# Nanobody mutations against an IS30 family transposase

The target is an IS30 family transposase from Gammaproteobacteria: MKNRVSIDDRPDIVDDKSRSGDWEIDSVIGKGHSGALVTIVERVTKYTVSAQVNSKSAADVTKATINLLNPFKDIVHTITADNGKEFSYHEKISQALSAEVYFAHPYSSWERGVK

The starting nanobody, numbered sequentially along its chain: QVQLQESGGGLVAAGGSLRLSCAASGNTSSILMMGWYRQAPGKERELVASIFINGRTNYADSVKGRFTISRDNAKNTVYLAMASLKPEDTAVYYCAAIGGSATVTTGNLEELYNYWGQGTQVTVSS

Modelled complex:
Amino acid sequence: MKNRVSIDDRPDIVDDKSRSGDWEIDSVIGKGHSGALVTIVERVTKYTVSAQVNSKSAADVTKATINLLNPFKDIVHTITADNGKEFSYHEKISQALSAEVYFAHPYSSWERGVK
Amino acid sequence: QVQLQESGGGLVAAGGSLRLSCAASGNTSSILMMGWYRQAPGKERELVASIFINGRTNYADSVKGRFTISRDNAKNTVYLAMASLKPEDTAVYYCAAIGGSATVTTGNLEELYNYWGQGTQVTVSS
């Protein structure tokens, strides 16, 4: 993934939850692989916004993310995502929302299942 | 689990001023932003002004320079100060809030507002 920024470089204020505007994003494939759900959570208020998209493609997820967060763009500071291919257009998201996108460590979810 | 109570509406002459209040109660820590919508007879409901939890504000072009939204965090209350009122400002004004969760199905921003007051009438006479 081009120009990925690790969660390790995310400012400490995000972990402190001392401000609003730090969001987490995830996507889930729908039944029969015919669609996906994009879910975004604000870390302090737990406010959750979601939209169904036609596919888990980078184009569809990027469009949905920008559309969902655009009403809040004046208070979007950071977005944290996993390393899924659907987030390949993270630079486009970052530019549209004037926000920094951070990525979880590559093996986090996989390792939980092994141990 | 969030309740919104509007007050301050009424009849005012053109050029006059009014201040609307919206008190929030219940699970107010879940509120991300609050705002005012208005609906004139025969027209669609439109956003007037909004204020984010961090204090950032937005206004409809038709009210910029005349209306001011503000918030008193201690009272969980949002205000809309309306000045230089025009007959075109006549409408029912609704307090609304974004909090909890929302599923967007139509791309309409209004879908994000999941708490609404009952509305207060503002009438501006010529």
């Amino acid at each position: 993934m081009k120009n990925r920024v690790s969660i390790d470089d995310r400012p400490d204020i995000v972990d402190d939850k001392s401000r609003s505007g730090d969001w987490e994003i995830d996507s889930v494939i729908g039944k029969g692989h015919s669609g996906a759900l994009v879910t975004i959570v604000e870390r302090v208020t737990k406010y959750t916004v979601s939209a169904q998209v036609n596919s888990k493609s980078a184009a569809d997820v990027t469009k949905a993310t920008i559309n969902l967060l655009n009403p809040f763009k004046d208070i979007v500071h950071t977005i944290t995502a996993d390393n899924g291919k659907e987030f390949s257009y993270h630079e486009k998201i970052s530019q549209a929302l004037s926000a920094e996108v951070y990525f979880a460590h590559p093996y986090s979810s996989w390792e939980r299942g092994v141990k | 689990q969030v309740q919104l109570q509007e007050s301050g509406g009424g009849l005012v002459a053109a050029g006059g001023s009014l201040r609307l209040s919206c008190a929030a109660s219940g699970n107010t820590s879940s509120i991300l932003m609050m705002g005012w919508y208005r609906q004139a007879p025969g027209k669609e409901r439109e956003l007037v002004a909004s204020i984010f939890i961090n204090g950032r504000t937005n206004y409809a072009d038709s009210v910029k320079g005349r209306f001011t939204i503000s918030r008193d965090n201690a009272k969980n209350t949002v205000y809309l100060a309306m000045a230089s009122l025009k007959p075109e400002d006549t409408a029912v004004y609704y307090c609304a809030a974004i909090g909890g969760s929302a599923t967007v199905t139509t791309g309409n921003l209004e879908e994000l507002y999941n708490y609404w007051g009952q509305g207060t009438q503002v009438t501006v006479s010529s």

Every structure and binding outcome here is a computed prediction, with no measurement behind it.

## Step 1: S29->R

The binder's S29, in CDR1, only grazes target T45. Upon S29->R, the complex is predicted to form about as readily. Arginine also just brushes T45, apparently finding no partner for its charge. The starting design remains the template.

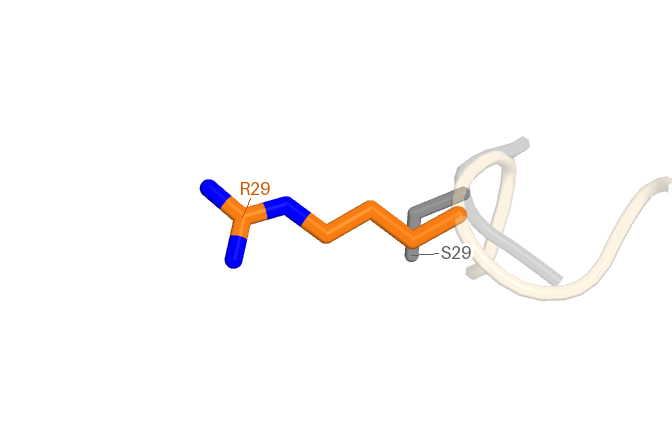
S29->R, with the old side chain gray and the new one orange; target residues, blue in these close-ups, are too distant to appear here. Each close-up shows one of several predicted models, with close polar atoms joined by dashes; the text goes by what most predictions agree on, which may be fewer bonds.

## Step 2: A102->V

In CDR3, A102 makes backbone hydrogen bonds with target strand residues T48 and S50. The binder with A102->V is a stronger predicted hit than the template. Valine keeps that pairing and adds packing on target Y47 and V49. A β-branched hydrophobic residue suits a strand, and it probably covers surface that alanine leaves open. V102 joins the template.

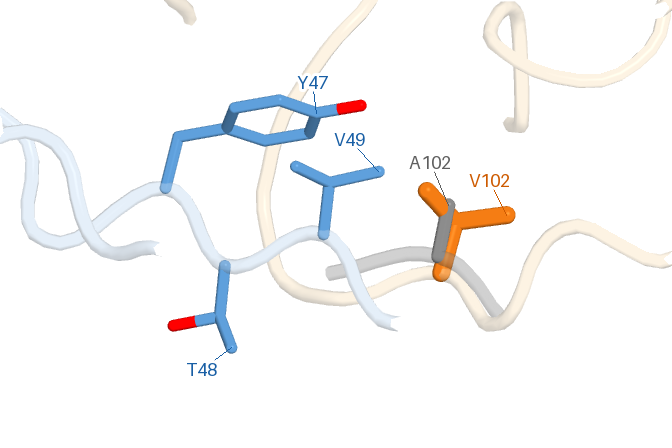
A102->V beside target Y47, T48 and V49.

## Step 3: I98->G

I98, also in CDR3, packs against target Y47 and F72. On this prediction, I98->G would make binding much stronger. Glycine hardly reaches Y47, but the backbone of binder L112 now hydrogen-bonds to that tyrosine. Isoleucine may have been crowding the site, so that removing it lets the loop settle. G98 is carried forward.

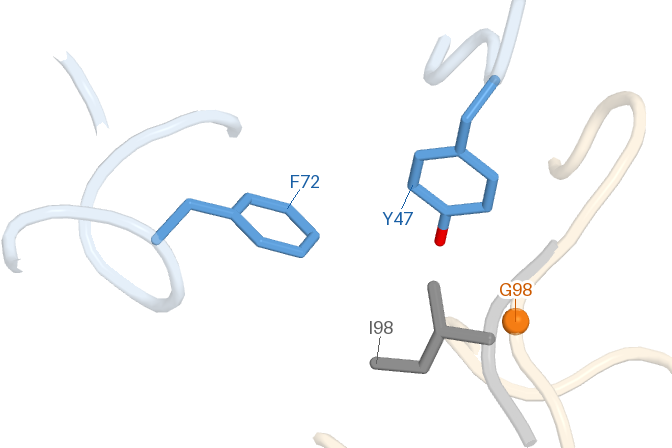
I98->G with target Y47 and F72.

## Step 4: G98->T

The template's G98 makes only glancing contact with target Y47. The complex bearing G98->T is likely about as tight as the template's. Threonine restores packing on target Y47 and F72, which suggests that a modest side chain fits but adds little. Glycine stays.

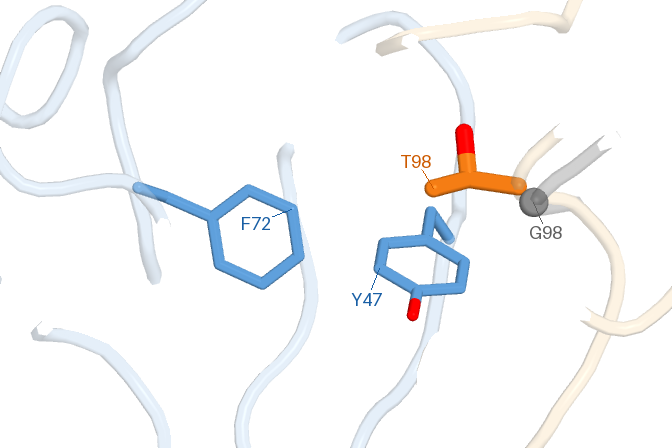
G98->T with target Y47 and F72.

## Step 5: G98->S

Serine now replaces the same glycine at the edge of target Y47. Upon G98->S, the modelled complex forms about as readily. Serine packs on Y47 and hydrogen-bonds to it, while binder L112 loses its own bond there, and binder L32 and V102 lose target E42 and V49, respectively. These changes may cancel out. The template is unchanged.

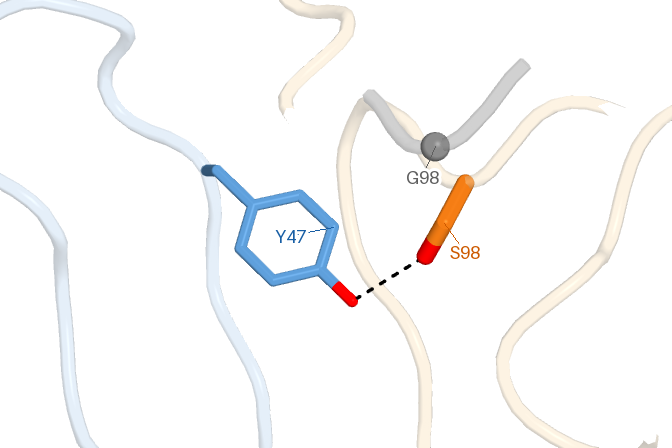
G98->S next to target Y47.

## Step 6: R56->Q/L112->W

R56 in CDR2 forms a salt bridge with target D74. L112 in CDR3 rests on target P71 and F72, with its backbone bonded to Y47. The binder with R56->Q/L112->W is predicted to be a stronger hit.

Q56 gives up the salt bridge and packs on target I75, which binder L32 and N54 no longer touch. W112 keeps leucine's contacts, adds packing on target L68 and hydrogen-bonds to its backbone. The larger ring plausibly fills this hydrophobic patch better, though the credit cannot be split between the mutations. Both enter the template.

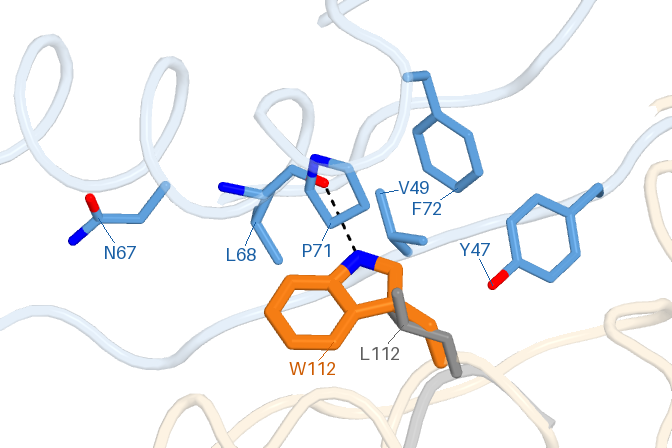
The L112->W part of the pair, among target Y47, V49, N67, L68, P71 and F72.

## Step 7: L32->E

L32 in CDR1 lies against target W23, E42, Y47 and F72. On this prediction, L32->E would make binding much weaker. The pose shifts, leaving glutamate on target T45 and Y47, hydrogen-bonded to the latter's backbone. A carboxylate is probably unwelcome among aromatic rings and beside the target's acidic E42. Leucine stays.

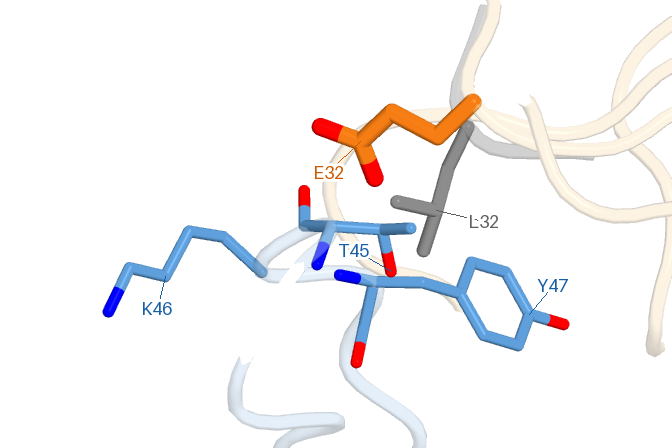
L32->E near target T45, K46 and Y47, with the old binder laid onto the new pose.

## Step 8: F52->W/V102->Y

F52 in CDR2 packs on target F72 and I75, while V102 sits on target Y47 and V49 and pairs with the strand. The complex bearing F52->W/V102->Y is likely far looser than the template's.

The old contacts survive, W52 also reaches target P71, and Y102 hydrogen-bonds to target Y47, so the contacts don't explain the loss. Either larger ring could be straining the fit. Neither is kept.

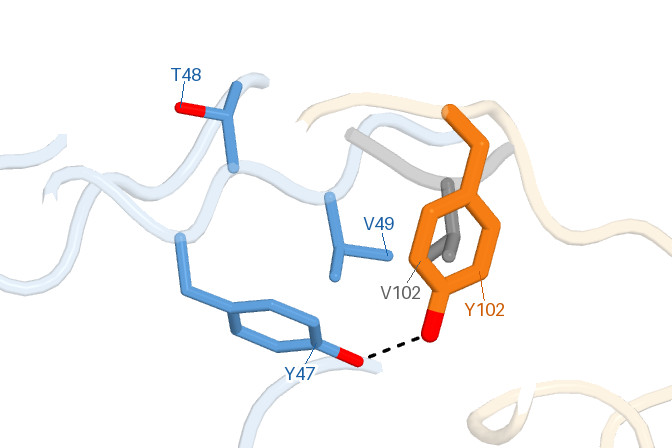
The V102->Y part of the pair, beside target Y47, T48 and V49.

## Step 9: L32->V/G99->E

L32 spans target W23, E42, Y47 and F72, and G99 in CDR3 just skims Y47. Upon L32->V/G99->E, the complex is predicted to form far less readily.

The binder moves, V32 retains only Y47, and E99 finds no lasting contact. Valine may be too short for leucine's role, or glutamate may disturb a loop that needs glycine; this pair cannot tell us which. The template stands.

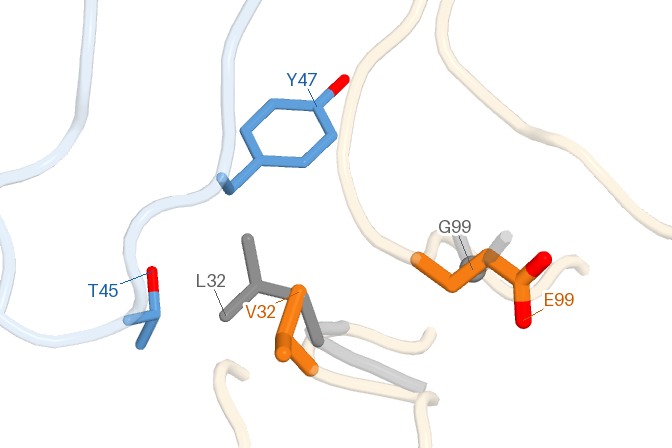
L32->V/G99->E near target T45 and Y47, with the old binder superimposed on the new pose.

## Step 10: W112->A

W112 covers target L68, P71 and F72 and hydrogen-bonds to Y47 and the L68 backbone. The binder with W112->A is a much weaker predicted hit. Alanine keeps the backbone bond to Y47 and touches F72, but loses L68 and P71, and binder V102 comes off target V49. The ring therefore looks like an anchor, and it stays.

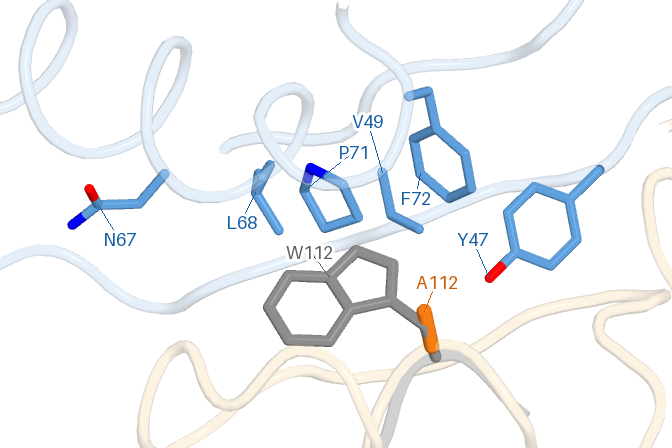
W112->A among target Y47, V49, N67, L68, P71 and F72.

## Step 11: F52->M

The binder's F52 leans on target F72 and I75. On this prediction, F52->M would leave binding about the same. Methionine reaches both residues, while binder N54 picks up target I75 and binder Q56 moves from I75 to D74. A flexible hydrophobic chain seems able to stand in for the ring. The template keeps F52.

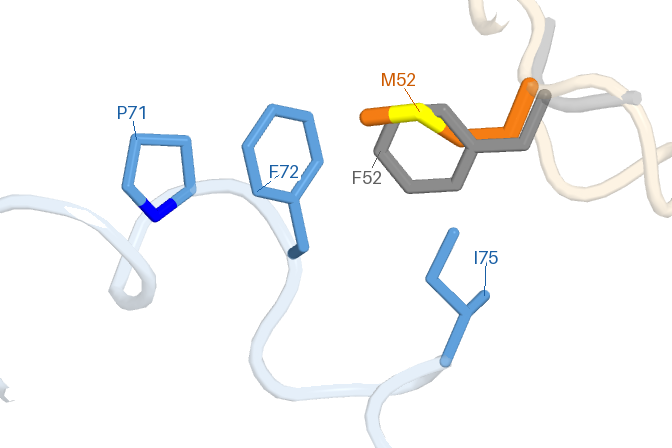
F52->M facing target P71, F72 and I75.

## Step 12: F52->L/W112->A

Both residues touch target F72, with F52 extending to I75 and W112 to L68 and P71. The complex bearing F52->L/W112->A is likely much looser. L52 holds only I75, and A112 only its backbone bond to target Y47. Since W112->A alone produces a large predicted loss, it could account for this one, leaving leucine's effect unknown. Both mutations are dropped.

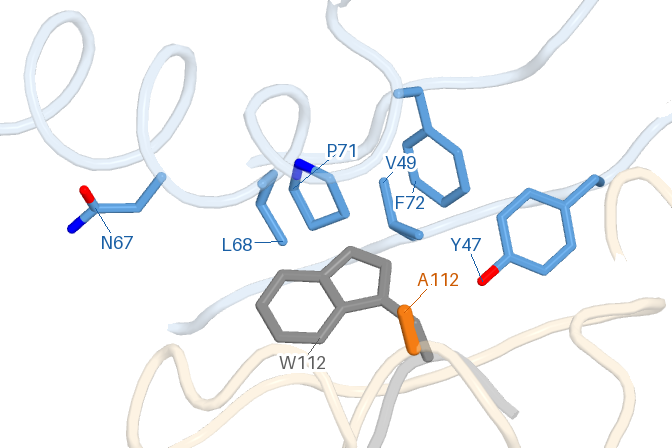
The W112->A part of the pair, with target Y47, V49, N67, L68, P71 and F72.

## Step 13: F52->Y

Here a hydroxyl is added to F52, the ring resting on target F72 and I75. Upon F52->Y, the computed complex forms about as readily. Tyrosine preserves the packing and hydrogen-bonds to the backbone of target P71. That bond may merely repay the cost of taking the hydroxyl out of water. Phenylalanine remains.

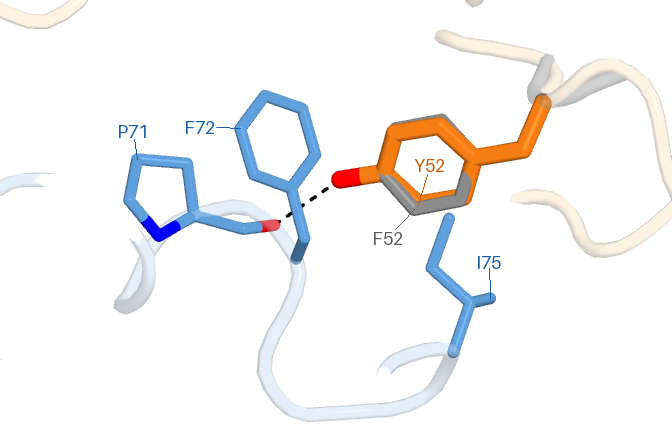
F52->Y facing target P71, F72 and I75.

## Step 14: W112->Y

W112 occupies the target's L68, P71 and F72 patch. The binder with W112->Y is a comparable predicted hit. Tyrosine covers the same residues plus target V49, keeps the bond to Y47, and hydrogen-bonds to the target backbone at N67 and L68. Either large aromatic with a hydrogen-bond donor seems to serve. The template retains tryptophan.

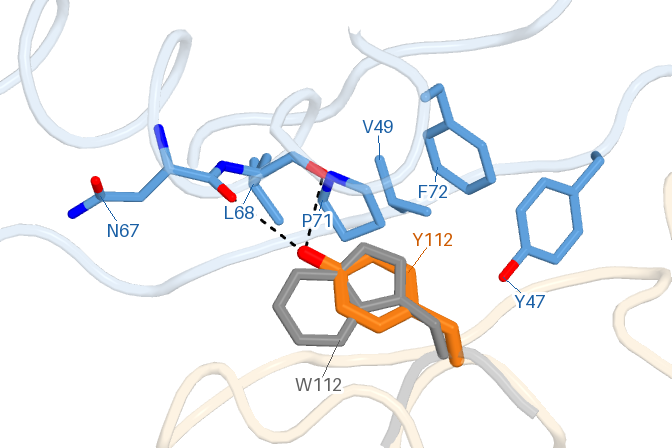
W112->Y among target Y47, V49, N67, L68, P71 and F72.

## Step 15: G98->E

G98 sits just within reach of target Y47. On this prediction, G98->E would make binding much weaker. No reliable pose emerges, so the new contacts are unknown. A long, charged side chain plausibly fits badly where glycine, serine and threonine are all accommodated. The mutation is discarded.

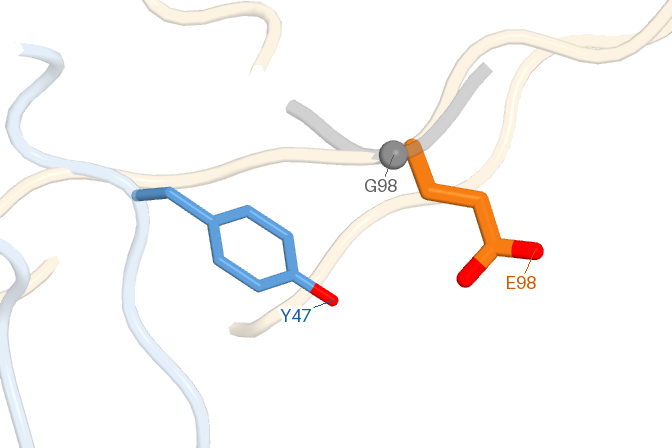
G98->E near target Y47, with the variant laid onto the earlier design's pose.

## Step 16: S101->Y

S101 in CDR3 lightly touches target T48. The complex bearing S101->Y is likely no tighter or looser than the template's. Tyrosine packs on target T48 and S50 and hydrogen-bonds to S50, as does binder T103. These additions may be too exposed to contribute much. Serine stays.

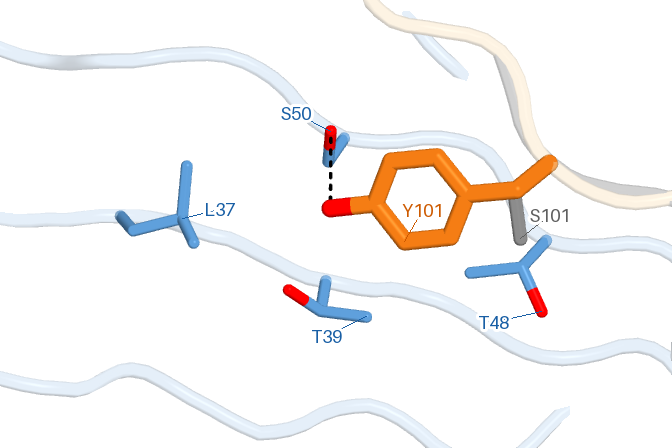
S101->Y with target L37, T39, T48 and S50.

## Step 17: S29->P

The binder's S29 has only its faint contact with target T45. Upon S29->P, the complex is expected to form about as readily. Proline makes no steady contact, and binder L32 picks up T45. As with arginine, the position seems too peripheral to matter. The template is unchanged.

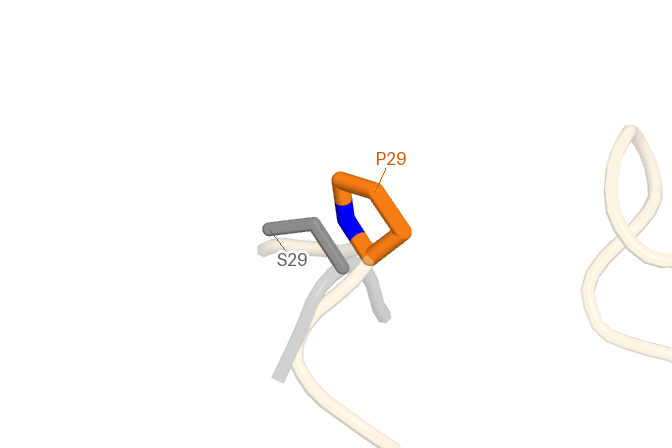
S29->P, with no target residue near enough to draw.

## Step 18: M33->F

M33 in CDR1 packs on target F72. The binder with M33->F is predicted to be a comparable hit. Phenylalanine touches both F72 and target Y47, while neighbouring binder L32 trades F72 for T45. The packing appears to be redistributed without net gain, and methionine stays.

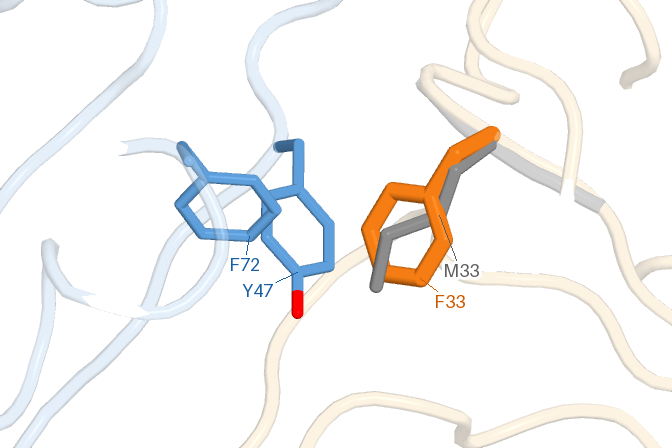
M33->F with target Y47 and F72.

## The resulting design

The best design overall carries R56->Q/I98->G/A102->V/L112->W. It has a confidently modelled interface and is predicted to bind far better than the starting nanobody.

Its sequence is: QVQLQESGGGLVAAGGSLRLSCAASGNTSSILMMGWYRQAPGKERELVASIFINGQTNYADSVKGRFTISRDNAKNTVYLAMASLKPEDTAVYYCAAGGGSVTVTTGNLEEWYNYWGQGTQVTVSS

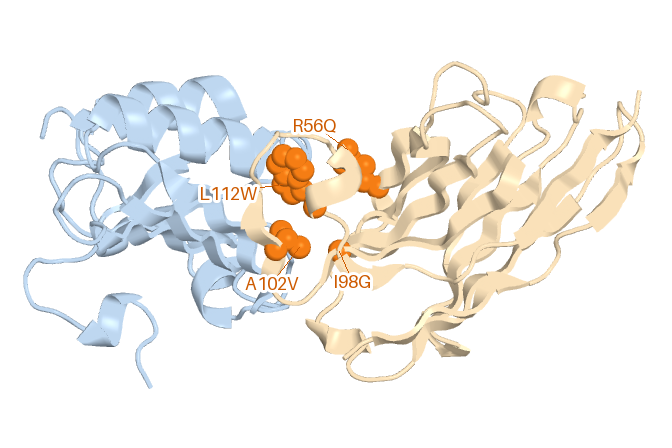
The final complex, with the target pale blue, the binder pale orange and the side chains that differ from the start as orange spheres.

## What this target wants

The predictions favor a binder that pairs with the target's strand and covers the hydrophobic surface beside it. Binder G100, V102 and V104 make backbone hydrogen bonds with target T48 and S50, and valine at 102 improves on alanine, probably by packing on target Y47 and V49.

Binder position 112 does best with tryptophan or tyrosine over target L68, P71 and F72. Leucine is favored at binder 32, against target W23, E42, Y47 and F72. Binder 98 should be small and uncharged: glycine, serine or threonine.

There is more freedom elsewhere on the binder. Position 52 accepts phenylalanine, tyrosine or methionine against target F72 and I75, and 33 accepts methionine or phenylalanine. Positions 29 and 101 are indifferent to the changes tried, and the salt bridge from 56 to target D74 appears dispensable, at least alongside W112.

The predictions argue against glutamate at binder 32 or 98, isoleucine at 98 and alanine at 112. F52->W/V102->Y and L32->V/G99->E are disfavored as pairs, with the individual blame unresolved. Extra contacts alone are a poor guide here, since several mutations add them without improving predicted binding.